Mutating a minibinder against a polyhydroxyalkanoic acid system protein

The target is a polyhydroxyalkanoic acid system protein from Chloroflexota.

Target sequence: MEIRRHHNMTMDAAVQLSDQILPGFIEQADDNVSNIQRQWDGNVLRFAFHIHGMNIKGTFLVTDDEIIIESELPFMARPFEGRVRSAIEQQLDIFLS

Starting binder: NKFKLKKMSKKDKKTYYKRRISSLKDSKEYLKEMLEYAEKMLKKLPDTEENRAKREEVKNVIRNTKKDIKSTSRKLRRTIAALLALS

The predicted pose of the binder on its target:
């Protein structure tokens, strides 16, 4: 699964915003999330968490004009990819508005 | 920009709780769909060594989804009670 959004911010502002998106998404997912890990490697945020018995991992790539989110969903989550995509896109649009 | 929650009237608190309740109901419905899917998937996976790892993954989803439904149901009841207390 890949999600892209254009941004008109500085690189530093986009990095700061990306670091806040996962906590915002967790608030919307209503506290059923645990084992949250996140680590920056330059302009790449690597994240992992546990939800509903599944381990989710992925990356935010921040460029000078885009935020790119990538995650390989486990097979049990694949039928629900459309809902997961919409939820993430909604959070991105809130932060980028 | 808007200080939406700065001076919340009783009406604004009711709106917040109503939105919270709607979100919890949506989450609960999503979890029920996931549980139903996972239970159907387990029935379709023969109990063979080839399927052992996949079956354990599905069983784990079933267990955790049931737990999360119970947790979400408790939160929903608490939030409804909080809304009613504003009356």
């Amino acid at each position: 699964m890949e999600i892209r959004r254009h941004h008109n911010m500085t690189m530093d502002a986009a990095v700061q915003l990306s670091d806040q998106i996962l906590p915002g998404f967790i608030e919307q997912a209503d506290d059923n999330v645990s084992n949250i890990q996140r680590q920056w490697d330059g302009n790449v945020l690597r994240f992992a968490f546990h939800i509903h018995g599944m381990n989710i991992k992925g990356t935010f790539l921040v460029t000078d004009d885009e935020i790119i989110i990538e995650s390989e969903l486990p097979f049990m989550a694949r039928p629900f990819e459309g809902r997961v995509r919409s939820a993430i896109e909604q959070q991105l649009d809130i932060f980028l508005s | 920009n808007k200080f939406k929650l700065k001076k919340m009237s009783k009406k604004d608190k009711k709106t917040y709780y109503k939105r919270r309740i709607s979100s919890l109901k949506d989450s609960k419905e999503y979890l029920k769909e996931m549980l139903e899917y996972a239970e159907k998937m387990l029935k379709k996976l023969p109990d063979t060594e080839e399927n052992r790892a996949k079956r354990e993954e599905v069983k784990n989803v079933i267990r955790n989804t049931k737990k999360d439904i119970k947790s979400t149901s408790r939160k929903l009841r608490r939030t409804i009670a909080a809304l009613l207390a504003l009356s």

All structures and changes in binding described here are computed, not measured.

Round 1 makes L24F+N60Q, and the variant is predicted to lose affinity. In the starting design, our first template, binder L24 grazes target D30, while N60 on the second helix hydrogen-bonds to the backbone of target G53. Both replacements are larger, but the variant has no reliable modelled placement to show which matters.

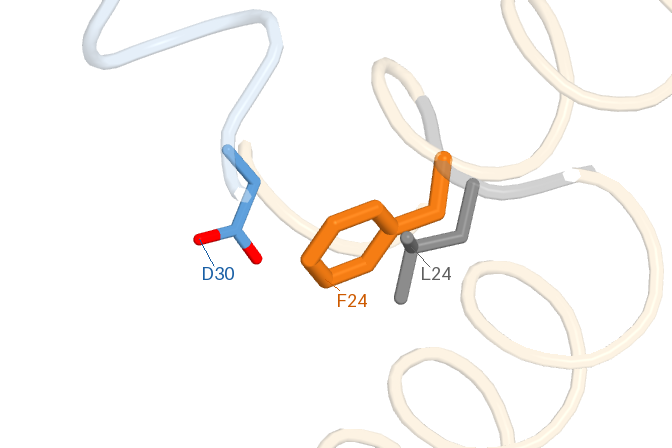
L24F beside target D30, with the old side chain gray, the new one orange and target residues blue. These views use one predicted model apiece and draw its polar contacts as dashes; the text goes by what most predictions agree on, which may be fewer bonds.

Round 2 tries S23A+Y37L+K75Y. By the model's reckoning, this is a weaker binder than the template. Binder S23 only brushes target Q28, but Y37 lies against target M76, P79 and F80, and K75 bonds to target D30 and D31. Losing a ring or a positive charge could be costly, though the new contacts are uncertain.

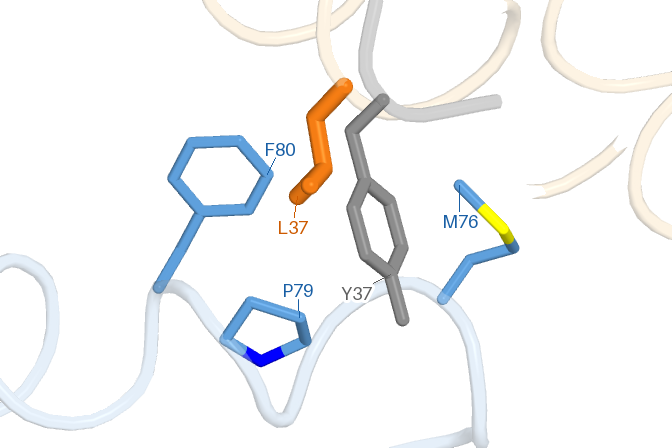
Y37L with target M76, P79 and F80.

In round 3, E33D+K75S leaves the modelled binder about as sticky as before. The shorter D33 keeps the salt bridge to target R83 and adds contact with target F80. Binder S75 gives up the salt bridge to target D31 but still hydrogen-bonds to target D30, so a small polar residue seems acceptable here. The template stays.

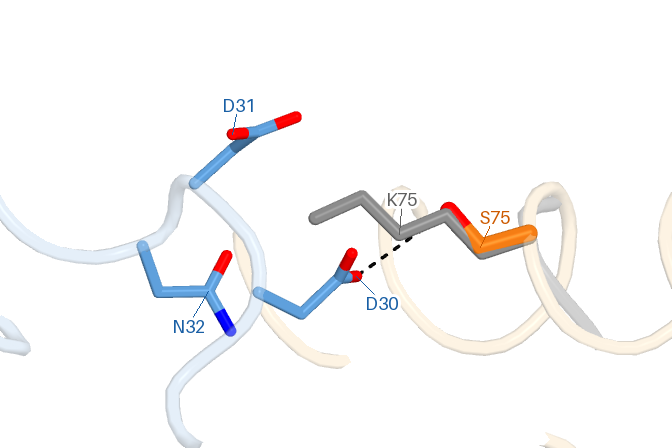
K75S with target D30, D31 and N32.

Round 4, L24F+V58L, basically pushes predicted binding nowhere. Binder F24 merely skims target D31. L58 reaches target F75 as well as M76, which valine already touched, but the extra packing does not earn the pair a place. Since F24 is tolerated here, suspicion for round 1 leans toward N60Q.

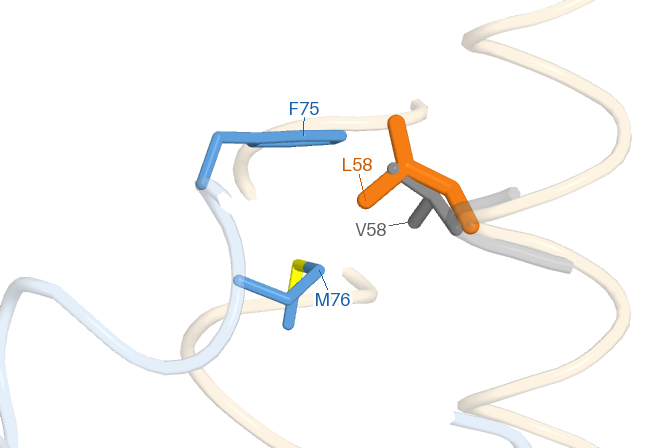
V58L with target F75 and M76.

Round 5 brings Y37F+D68I+K75L, which is expected to lose a great deal of affinity. Each mutation strips a polar group from the binder. D68 had hydrogen-bonded to target H52, and K75 had paired with target D31, bonds that hydrocarbon side chains cannot make. That is a plausible cause, but no dependable structure confirms it.

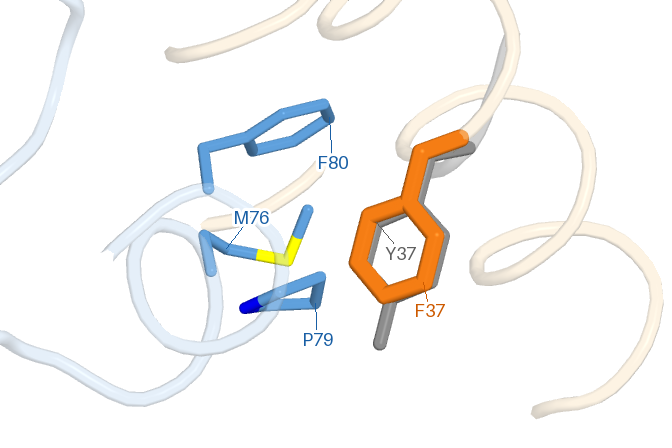
Y37F with target M76, P79 and F80.

Round 6 tests Y30L+V61S, which the model reckons a weaker binder. In the template, Y30 rests on target F80 and R83, and V61 on target M76. Trading a ring for leucine and valine for polar serine probably thins this hydrophobic packing, although the variant cannot be placed with confidence.

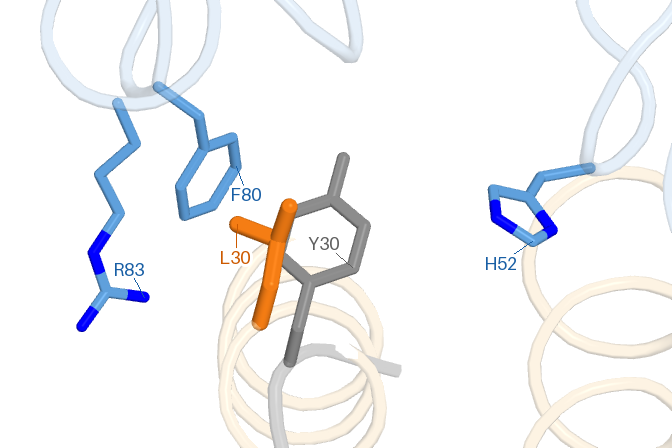
Y30L with target H52, F80 and R83.

In round 7, E33D+M41W renders the binder neither more nor less sticky in the prediction. Binder D33 again holds target R83 and touches F80. W41, on the first helix, meets target F75 just as methionine did, so its bulk finds no new partner. Neither mutation is kept.

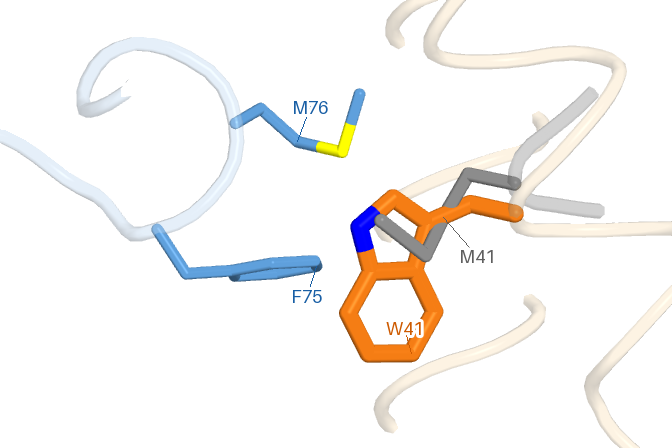
M41W with target F75 and M76.

Round 8, R20P+N64T, pushes computed binding downward. Binder R20 had formed a salt bridge with target D30, and N64 had lain against target H52 and G53. Proline removes the charge and tends to disrupt helices, while threonine branches close to the backbone. With no trustworthy pose, either could be responsible.

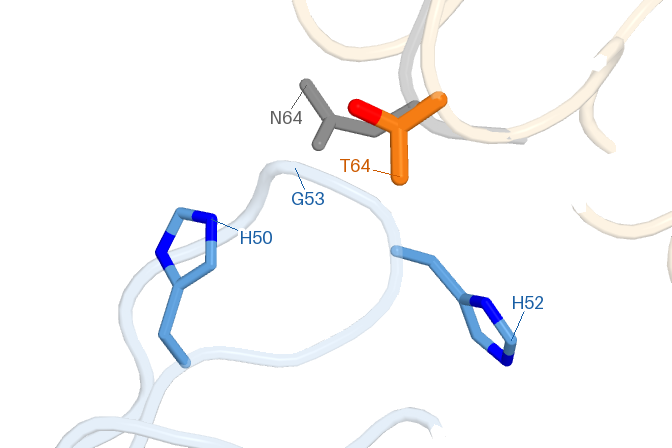
N64T with target H50, H52 and G53.

Round 9 introduces L31I+T65A, and the variant is predicted to gain substantially in affinity. Binder I31 sits against target H52, as leucine did. T65 had grazed that histidine, whereas A65 makes no lasting target contact, and binder V61 now reaches target M54. Trimming the threonine may let the helices settle better around the histidine, but the contacts hardly explain so large a gain. The pair becomes the new template.

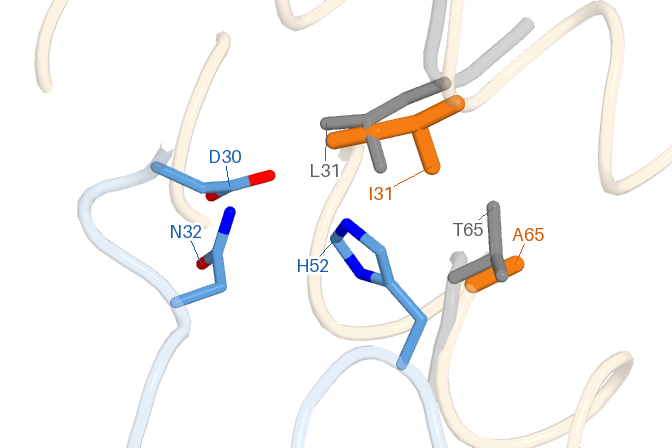
L31I+T65A with target D30, N32 and H52.

Round 10 makes M34W+K75H, by the model's reckoning a far weaker binder than the new template. Binder M34 fits against target H52 and F80, where tryptophan may be too large. Histidine, mostly uncharged, is also a poor substitute in K75's salt bridge with target D31. Both are inferences, since the variant's placement is unresolved.

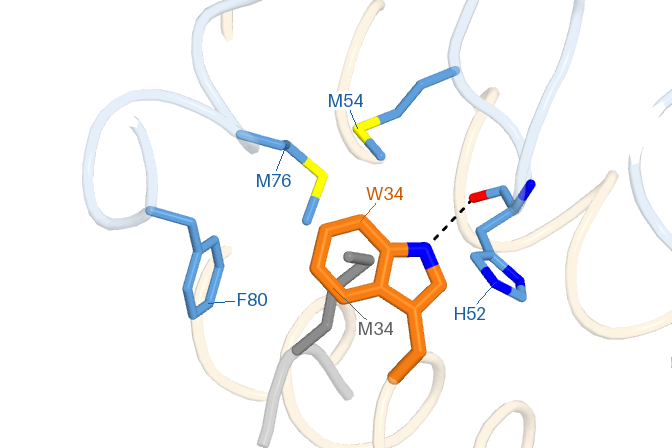
M34W with target H52, M54, M76 and F80.

In round 11, M41H+V58A+N64T makes the modelled binder less sticky. Binder H41 touches target M76 as well as F75, A58 keeps M76 but loses F75, and T64 stays against target H52 and G53. Binder E57 gains hydrogen bonds to the backbone of target F75 and M76, while N60 loses its bond to target G53. The new bonds may not repay the loss of hydrophobic surface, and N64T has again appeared in a setback.

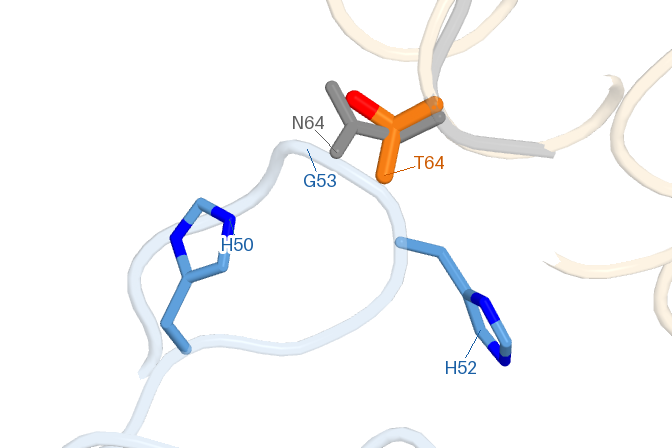
N64T with target H50, H52 and G53.

Round 12, S27F+E33D, pushes predicted binding down. Binder S27 had only brushed target A29, whereas F27 presses on target A29, I51 and H52. D33 keeps its bridge to target R83. Binder R20 loses a salt bridge to target D31, while K75 gains one to D30. Because E33D appeared harmless earlier, the ring is the likelier cause, perhaps crowding the target's loops despite its added contacts.

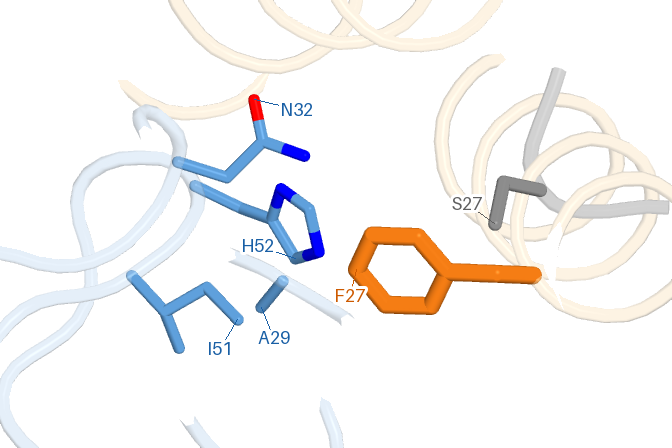
S27F with target A29, N32, I51 and H52.

Round 13 tries E33A+N60L, which is expected to lose affinity. Binder A33 touches target F80 but cannot form the salt bridge to R83. L60 lies against target G53 without asparagine's hydrogen bond. Both replace a polar bond with simple packing, apparently a poor exchange.

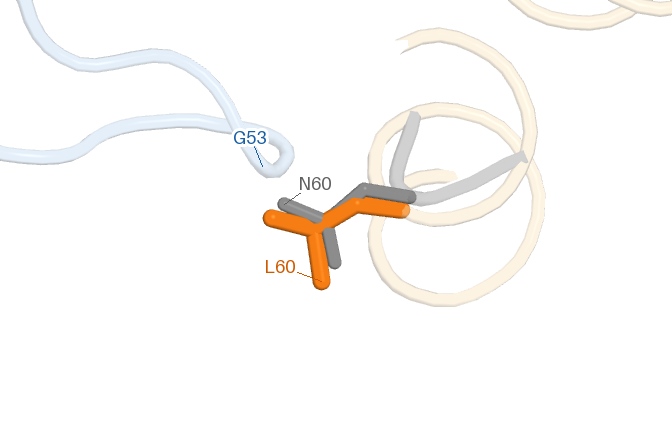
N60L with target G53.

Round 14 tests Y30F+N64G, and the model rates it a stronger binder. Binder Y30 had hydrogen-bonded to target D30 and H52 in this template. F30 gives up those bonds, stays against target R83 and picks up F80. G64 only skims target H52 and G53, and binder N60 loses its bond to G53, but D68 gains one to the backbone of target H52. Removing the side chain at 64 may let this loop approach differently, which threonine would not allow. Both mutations join the template.

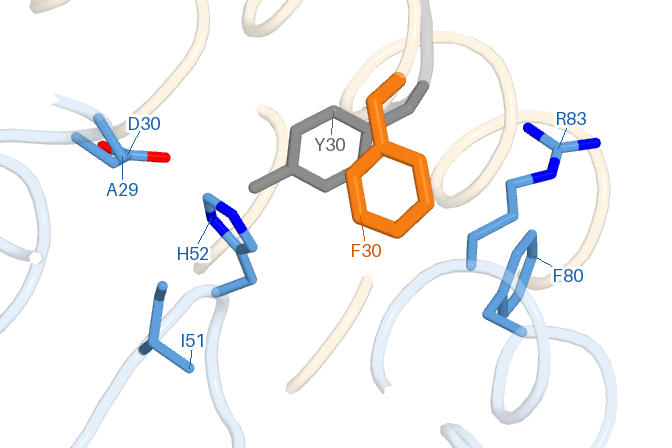
Y30F with target A29, D30, I51, H52, F80 and R83.

In round 15, M34L+E39Q+E56Q renders the binder stickier in the prediction. Binder L34 keeps target H52 and F80 but no longer reaches M54, and binder F30 loses touch with target R83. Positions 39 and 56 have no steady target contact before or after. The contacts do not explain the gain: leucine may fit more neatly, or shedding negative charge may suit an acidic target. All three are carried forward.

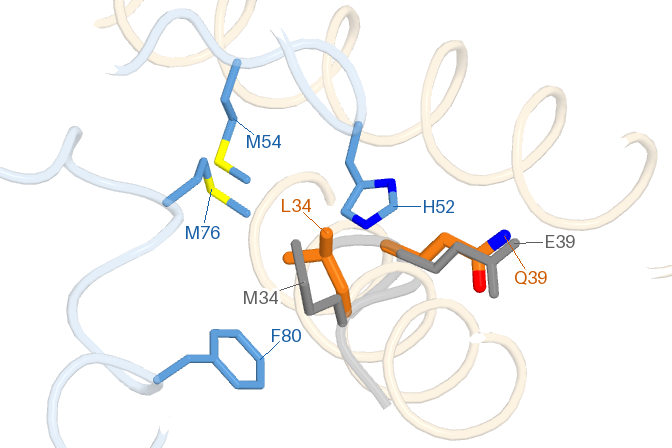
M34L and E39Q with target H52, M54, M76 and F80.

Round 16, E33D+Y37H, leaves computed binding about level. Binder D33 preserves the salt bridge to target R83. H37 still covers target P79 and F80 but loses M76, so a smaller polar ring seems sufficient here. The template is unchanged.

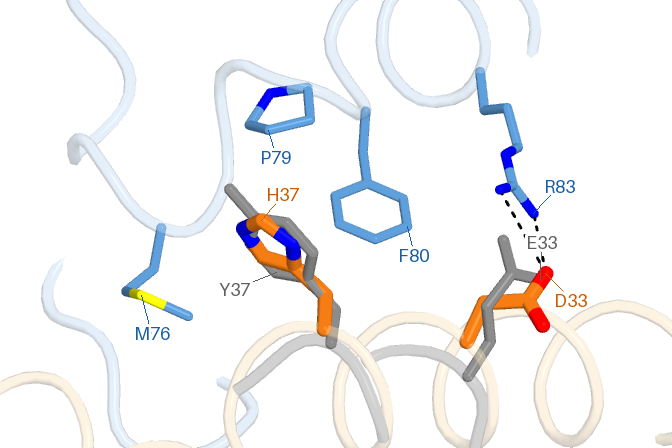
Y37H+E33D with target M76, P79, F80 and R83.

The best design is therefore the round 15 template, carrying Y30F+L31I+M34L+E39Q+E56Q+N64G+T65A. It is predicted to bind far better than the start, with a confidently modelled interface.

Final binder: NKFKLKKMSKKDKKTYYKRRISSLKDSKEFIKELLEYAQKMLKKLPDTEENRAKRQEVKNVIRGAKKDIKSTSRKLRRTIAALLALS

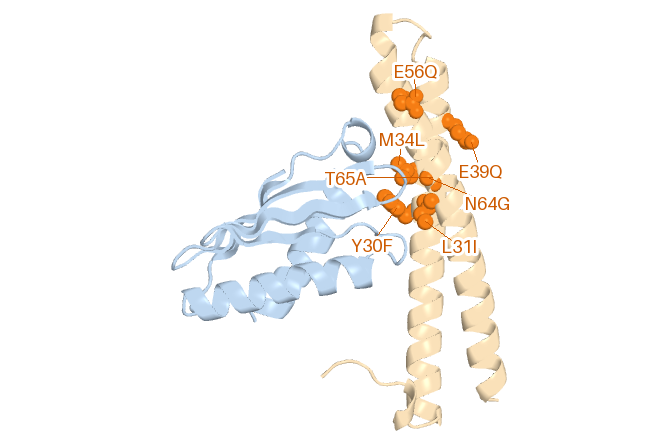
The final complex, with the target pale blue, the binder pale orange and side chains that differ from the start as orange spheres.

The predictions favor a hydrophobic face of moderate bulk. Binder F30, L34, Y37, M41, V58 and V61 cover target M54, F75, M76, P79 and F80, with a ring at 30 and a polar ring, tyrosine or histidine, at 37. Around target H52, they favor binder I31 and L34, very small residues at 64 and 65, and D68 as a hydrogen-bonding partner.

The edges call for polar side chains: an acid at binder 33 for target R83, R20 and K75 for target D31, and S27 and T72 for target D30 and N32. Serine is also tolerated at 75. The predictions discourage large rings at binder 27 and 34, proline at 20, threonine at 64, and hydrophobic replacements at 33, 60, 68 and 75. Every mutation was tested alongside others, so these preferences are firmer for the combinations than for any single residue.